# A nanobody on the helices of a DsrE family protein

The starting design was a 122-residue nanobody that sat against a helical face of its target, a DsrE family protein from Oscillospiraceae. Nothing here rests on a binding measurement: every structure and outcome was computed.

Target sequence: MRTIFHVSDSSKWELAIKNAIHMLNYGRDTKTDIVIEFMVNGPAVNPLNLHDETGEPVRAALQDLVKRGVNVAVSQNTLNHLGLGVKDIPSYAVVVLATALELTRRQGEGYAYIRP

Starting binder sequence: QVQLQESGGGLVQPGGSLRLSCAASGFTFSDSSMSWVRQAPGEGREWVSYIDNDDDLIYYARSVKGRFTIARDNVKNTLYLLMDSLKSDDTAVYYCARDTKGDMTMDNLEHWGQGTQVTVSS

Here is the predicted structure of the unmutated complex.
Amino acid sequence: MRTIFHVSDSSKWELAIKNAIHMLNYGRDTKTDIVIEFMVNGPAVNPLNLHDETGEPVRAALQDLVKRGVNVAVSQNTLNHLGLGVKDIPSYAVVVLATALELTRRQGEGYAYIRP
Amino acid sequence: QVQLQESGGGLVQPGGSLRLSCAASGFTFSDSSMSWVRQAPGEGREWVSYIDNDDDLIYYARSVKGRFTIARDNVKNTLYLLMDSLKSDDTAVYYCARDTKGDMTMDNLEHWGQGTQVTVSS
């Protein structure tokens, strides 16, 4: 199973993380191969700013998910809008050119699209 | 009226342990995600630990991971922080806080307790 979570609203982080954990636990328990990517854009990028101390719980949760094989992609367009560079976000995050391109590419690769 | 009251702080030696409690009232505690936050003298507030409403999500700041344990009792409407292997850098006022946005951030700080002092000194 391959899933891309589109997280653009910061109020959806808890729900997105819960859903990803439940899917990973299902995969472990049923021996099903689970591949998850978070595509992050819009206001949901703000907690990934390493200089924003208020986002630390989100960053801690994403670190744990990355250790479980989850991919985190961040929109370059959103970083530019926020005045942030690659050095300002966690090293596990992969910068992609644009959200629509990444979502389209992954769905062409057989990823299901979930917006929390 | 939302009320959060922390207790259990005190003076301990390095390597010691404490158990903090946060008594909650005035809201449905079992529906809320909660955090511990601390503030050392002359410093900003630092996130310590997070727990969601049903114990699915539990996270710790890197500085305390492996030493502190967050827990909750939804029958007693109480949040806990079990602190082991305490260091001088853990000296701070500790607050519990309610997350009302579901965004797992500390931007909504309207619901804080009065805090409990933890002092770690040799």
């Amino acid at each position: 199973m391959r899933t891309i979570f589109h997280v653009s609203d910061s109020s959806k982080w808890e729900l997105a993380i819960k859903n990803a954990i439940h899917m990973l636990n299902y995969g472990r328990d049923t021996k099903t191969d689970i591949v998850i990517e978070f595509m992050v854009n819009g206001p949901a990028v703000n907690p990934l700013n390493l200089h924003d101390e208020t986002g630390e719980p989100v960053r801690a949760a994403l670190q744990d998910l990355v250790k479980r094989g989850v991919n985190v992609a961040v929109s370059q367009n959103t970083l530019n809008h926020l005045g942030l560079g690659v050095k300002d976000i966690p090293s596990y995050a992969v910068v992609v050119l644009a959200t629509a391109l990444e979502l389209t590419r992954r769905q062409g690769e057989g990823y299901a699209y979930i917006r929390p | 009226q939302v009320q959060l009251q922390e207790s259990g702080g005190g003076l301990v030696q390095p390597g010691g342990s404490l158990r903090l409690s946060c008594a909650a009232s005035g809201f449905t505690f079992s529906d809320s995600s909660m955090s511990w936050v601390r503030q050392a003298p002359g410093e900003g507030r630092e996130w310590v630990s997070y727990i969601d409403n049903d114990d699915d999500l539990i996270y710790y700041a890197r500085s305390v991971k492996g030493r502190f344990t967050i827990a909750r009792d939804n029958v007693k409407n109480t949040l806990y922080l079990l602190m082991d292997s305490l260091k001088s850098d853990d000296t701070a006022v500790y607050y519990c806080a309610r997350d009302t946005k579901g965004d797992m951030t500390m931007d909504n700080l309207e619901h804080w307790g009065q805090g409990t002092q933890v002092t770690v000194s040799s």

Numbering runs sequentially along each chain and follows no antibody scheme.

Target E14 was hydrogen-bonded to binder S33 in CDR1, to Y50 in CDR2 and, backbone to backbone, to G102 in CDR3. The binder's D52, N53 and D56 made polar contacts at target K18 and H22, while its L57 and M104 covered target I17. Binder residues 105 to 107 lay along target T54, and the binder's W47, Y59 and K65 met the target helix running from E56 to D64.

Each mutant was built on, and compared with, the best design so far, called the incumbent.

## Contacts across the three loops

L57W+T105E probably impaired binding severely. Binder L57 had rested against target I17 and K18, and binder T105 against target P47 and T54. The mutant could not be placed reliably, so its contacts were unknown. Either the bulk of tryptophan or a charge on a partly nonpolar patch may have been responsible.

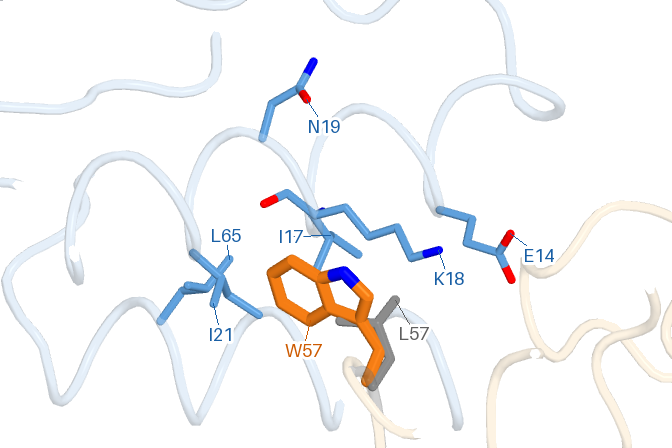
L57W is laid onto the earlier pose near target I17, K18 and I21, with the old side chain gray, the new one orange and target residues blue. Dashes in these pictures mark polar contacts in a single prediction; the text follows the consensus of the predictions, so the two can differ.

The sequence containing S33R+D107Q was predicted to bind more loosely. Binder R33 replaced a hydrogen bond to target E14 with a salt bridge, while binder Q107 still touched target T54 but lost the hydrogen bond to it. The new charge pair apparently did not repay the costs, though these could not be assigned to either edit.

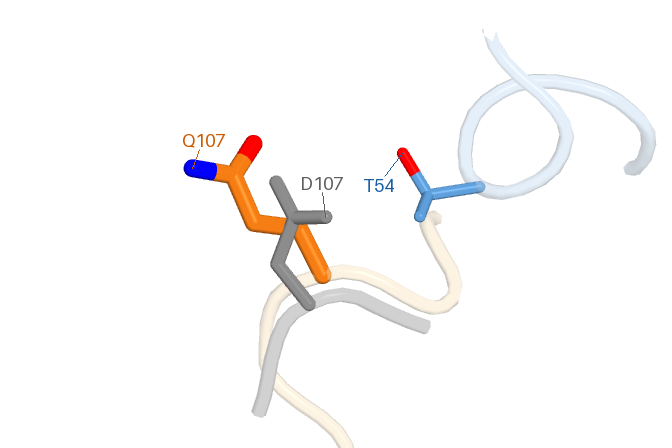
D107Q is shown beside target T54.

As a result of Y50W+D103E, predicted affinity was lost. Binder W50 leaned on target E14 without tyrosine's hydrogen bond, and binder L57 slipped off target I17. Binder E103 reached target S10 and S11, which aspartate had only grazed, but the losses seem to have outweighed that closer fit.

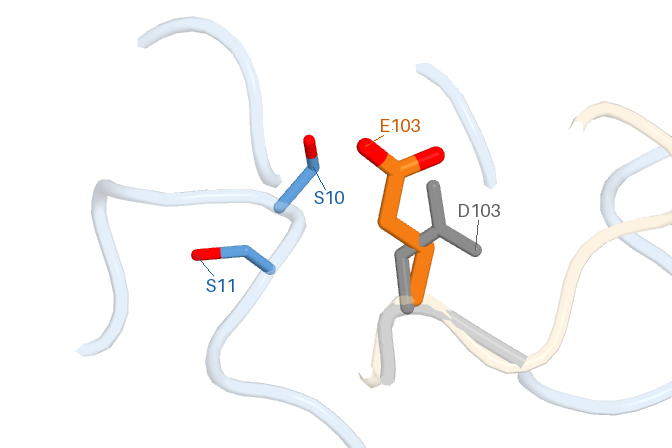
D103E is shown with target S10 and S11.

## The CDR3 tip and the contacts around it

K101H+M104I likely made a far looser binder than the incumbent. Binder K101 had only brushed target S11, whereas binder M104 had nestled among target E14, I17 and P57. No dependable pose emerged. Exchanging flexible methionine for a shorter, branched residue was the likelier cause, though it was not tested alone.

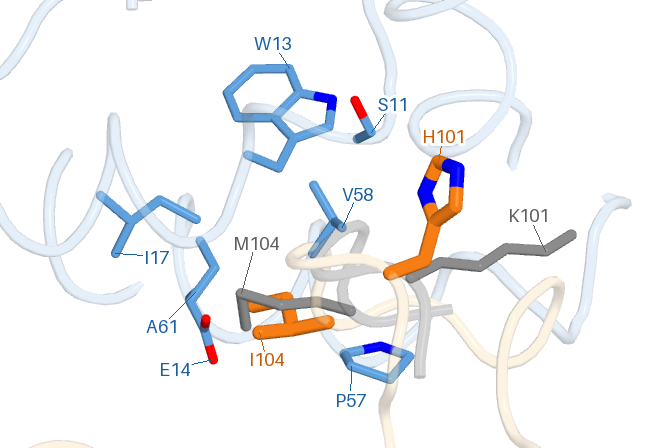
M104I and K101H are shown with target S11, W13, E14, I17 and P57.

With G102L+D103M, the binder's modelled hold loosened greatly. Binder G102 had bonded to the backbone of target E14, with binder D103 only skimming the nearby surface, and the mutant's placement was uncertain. Glycine lets two backbones approach closely, so leucine may have obstructed that approach, obscuring any effect of methionine.

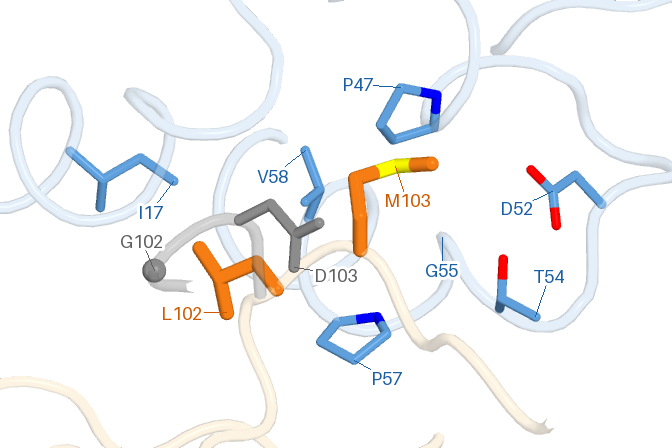
G102L and D103M are laid onto the earlier pose near target I17, P47, P57 and V58.

D52R+D107E probably weakened binding by a wide margin, and it left no trustworthy model of the complex. Binder D52 had formed a salt bridge with target K18, which arginine would be expected to repel. Lengthening binder D107 could also have disturbed its hydrogen bond to target T54.

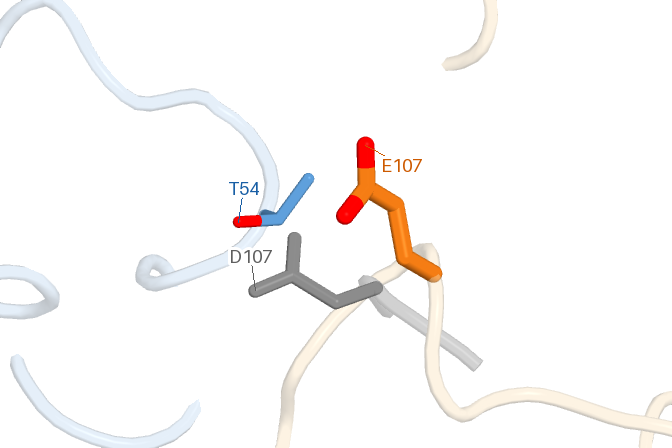
D107E is laid onto the earlier pose beside target T54.

The sequence containing L57W+T105N was computed to bind far more loosely. Without a settled pose, the fate of the old contacts with target I17, K18, P47 and T54 was unclear. Both mutants carrying binder W57 fared badly, suggesting crowding, but both also removed binder T105, whose loss could explain them equally well.

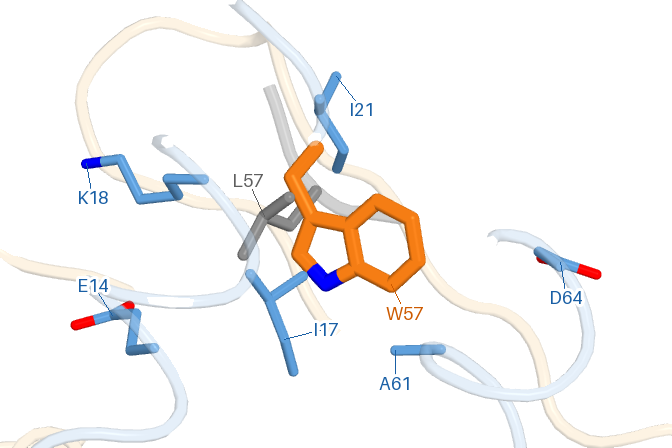
L57W is shown among target I17, K18, I21 and A61.

Through D103F alone, a great deal of predicted affinity was gained, and this mutant replaced the starting design as the incumbent. Where aspartate had made only glancing contact, binder F103 lay against target S10 and S11. Binder G102 added a backbone hydrogen bond to target W13, and binder D56 settled against target K18, although binder M104 left target P57. The ring plausibly covered the serines without the cost of stripping water from a charge.

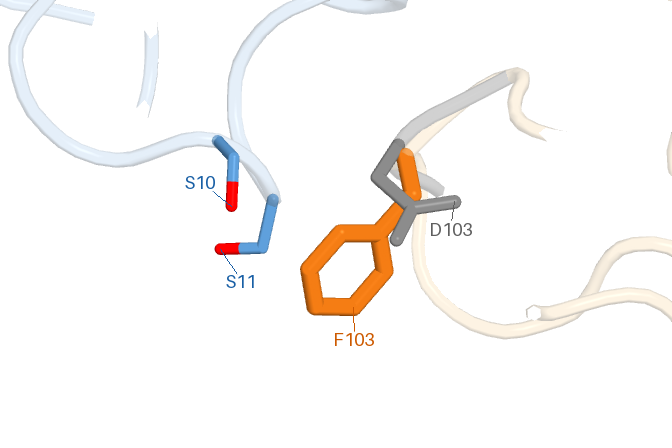
D103F is shown with target S10 and S11.

Y50F+G102D likely left the binder much looser than the new incumbent, with no reliable placement. Phenylalanine lacked the hydroxyl through which binder Y50 had bonded to target E14. Aspartate put bulk and negative charge where binder G102 had met the backbone of target W13 and E14. Either change could have been costly.

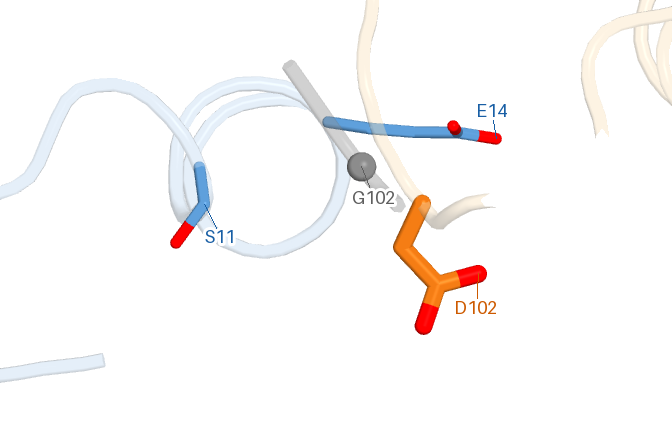
G102D is shown near target S11 and E14.

With G102P, the predicted hold on the target slackened sharply, and the pose was unresolved. This single edit isolated the binder's glycine. Proline has no amide hydrogen to donate and restricts backbone shape, so it probably could not preserve the pairing with target W13 and E14.

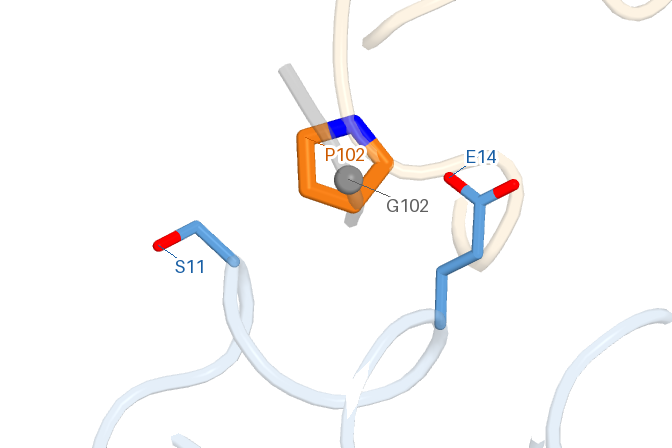
G102P is shown near target S11 and E14.

Y59N+G102M probably did great harm to binding. Binder N59 stayed against target A60 and A61 and traded packing for a hydrogen bond at target D64. Binder M102 lost the backbone bonds and lodged among target E14, I17, P57 and V58. Meanwhile, binder M104 lost target E14 and I17, and binder F103 exchanged target S11 for P47. A side chain at 102 thus seemed to compete for the space M104 had used, though the missing tyrosine may also have mattered.

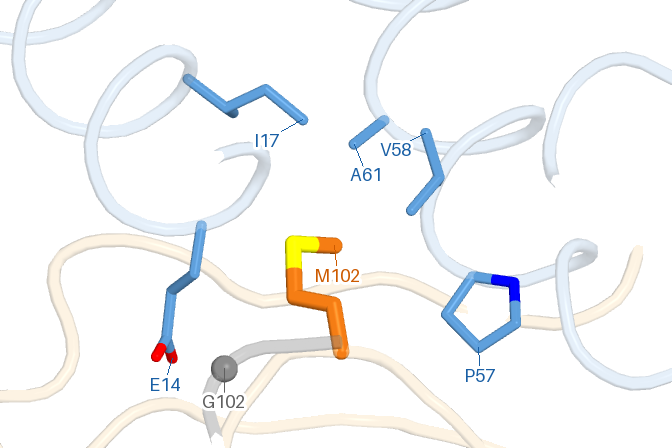
G102M is shown among target E14, I17, P57 and V58, with the old binder laid onto the new pose.

## CDR2 at target K18 and H22

The sequence containing D56E+M104L was predicted to bind much more weakly. Binder D56 had engaged target K18 and H22, and binder M104 had lain against target E14 and I17. The mutant's structure was too uncertain to show whether the longer acid or the branched leucine was at fault.

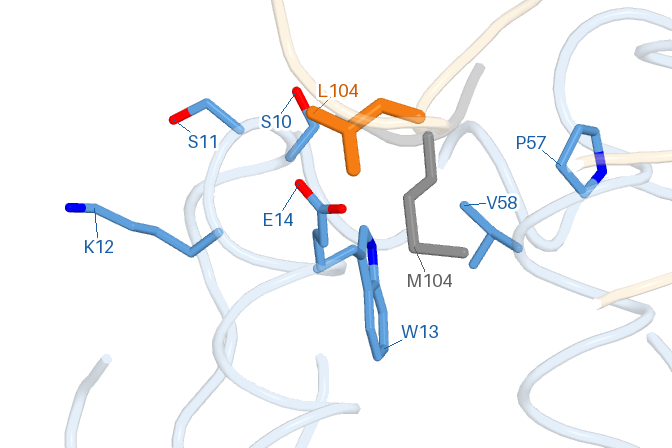
M104L is shown with target W13, E14, P57 and V58.

As a result of D55A+D56E, predicted affinity rose, and both edits joined F103 in the incumbent. Binder E56 kept the salt bridge to target K18 and the hydrogen bond to target H22, and now also rested against that histidine. Binder position 55 had no lasting contact before or after. Longer reach may have helped, as may one less charge in an acidic loop. Since E56 was tolerated here, M104L became the stronger suspect in the previous mutant.

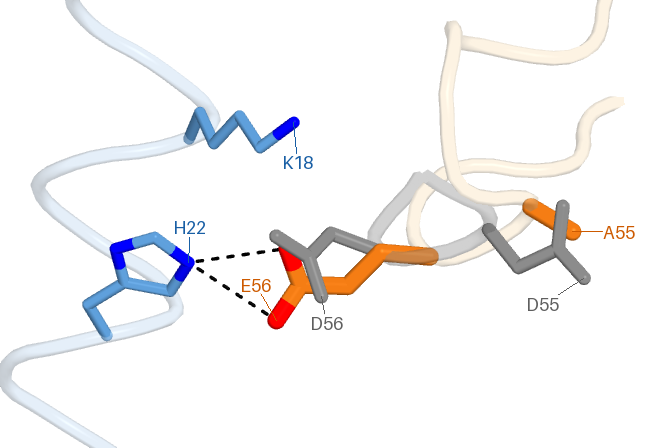
D56E and D55A are shown with target K18 and H22.

## Around target E14, S10 and S11

D99N+T100R likely gave a tighter binder than the incumbent, and both edits were carried forward. Neither new residue touched the target consistently, but binder D99 had sat close to the like charge of target E14. Removing that acid and adding arginine may have eased the repulsion, though their shares could not be separated. Elsewhere, binder M104 gained contact with target W13, and binder Y59 lost contact with target D64.

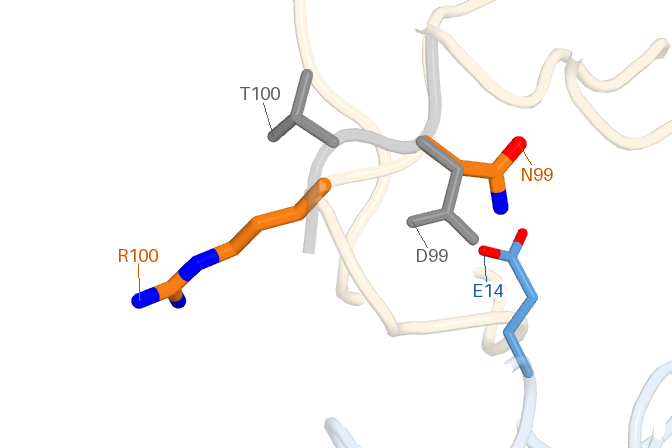
D99N and T100R are shown with target E14.

With Y50K, the computed hold loosened drastically. Binder K50 formed a salt bridge with target E14 in place of the hydrogen bond, but the binder's E56, L57 and Y59 lost packing against target K18, I17 and A60, respectively. Tyrosine probably helped seat CDR2 in a way that a flexible lysine could not.

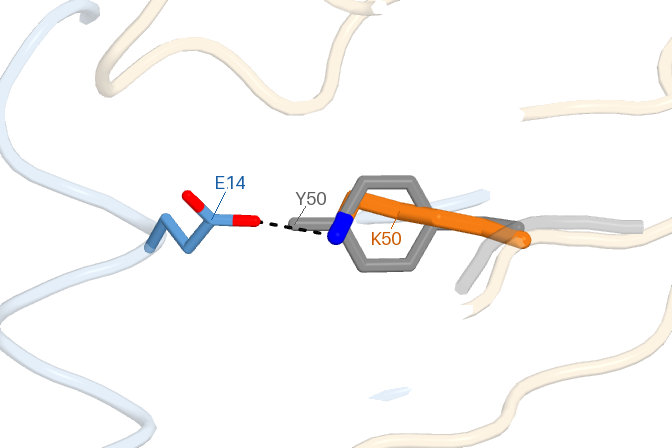
Y50K is shown beside target E14.

S32D+F103S probably impaired binding, so the incumbent stayed. Binder position 32 made no persistent contact in either form. Binder S103 only grazed target S11, where phenylalanine had covered S10 and S11, and binder M104 came away from target W13. Binder Y59 regained target D64, while binder E56 lost packing against target K18. The result fitted a role for the ring, although the added acid may have contributed.

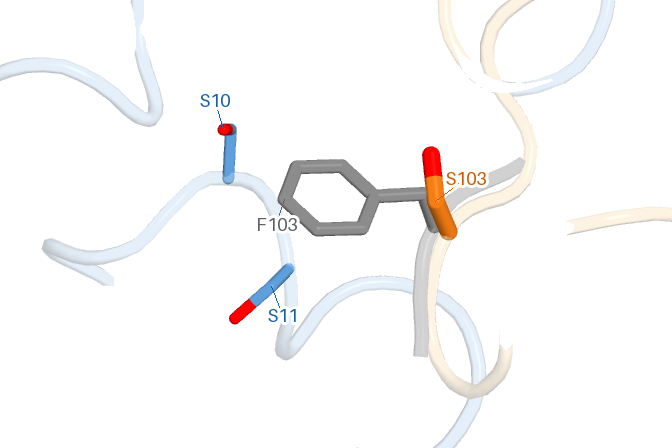
F103S is shown with target S10 and S11.

## The interface as a whole

The best design of the series carried D55A+D56E+D99N+T100R+D103F. It was predicted to bind far better than the start, with a confidently modelled interface.

Final binder sequence: QVQLQESGGGLVQPGGSLRLSCAASGFTFSDSSMSWVRQAPGEGREWVSYIDNDAELIYYARSVKGRFTIARDNVKNTLYLLMDSLKSDDTAVYYCARNRKGFMTMDNLEHWGQGTQVTVSS

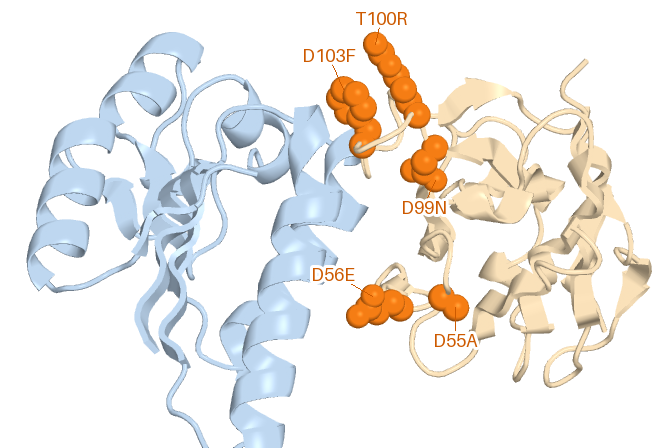
The final complex is shown with the target pale blue, the binder pale orange and the side chains that differ from the start as orange spheres.

The predictions favored a binder built around target E14, with serine at binder position 33 and tyrosine at 50 for hydrogen bonds, and glycine at 102 for backbone pairing. They preferred phenylalanine at 103, over target S10 and S11, and flexible methionine at 104, against target W13, E14, I17 and P57. Target K18 and H22 were best met by acidic binder residues, namely D52, D54 and E56 alongside a neutral A55. Asparagine at 99 with arginine at 100 was favored as a pair. The binder's W47, L57, Y59 and residues 105 to 107 supplied the surrounding packing, and its K65 paired with target D64.

The predictions argued most directly against proline at 102 and lysine at 50. Paired edits also cautioned against other side chains at 102, branched residues at 104, a positive charge at 52, and tryptophan at 57 combined with loss of T105. A new salt bridge to target E14 was not favored when it came at the expense of existing hydrogen bonds or packing.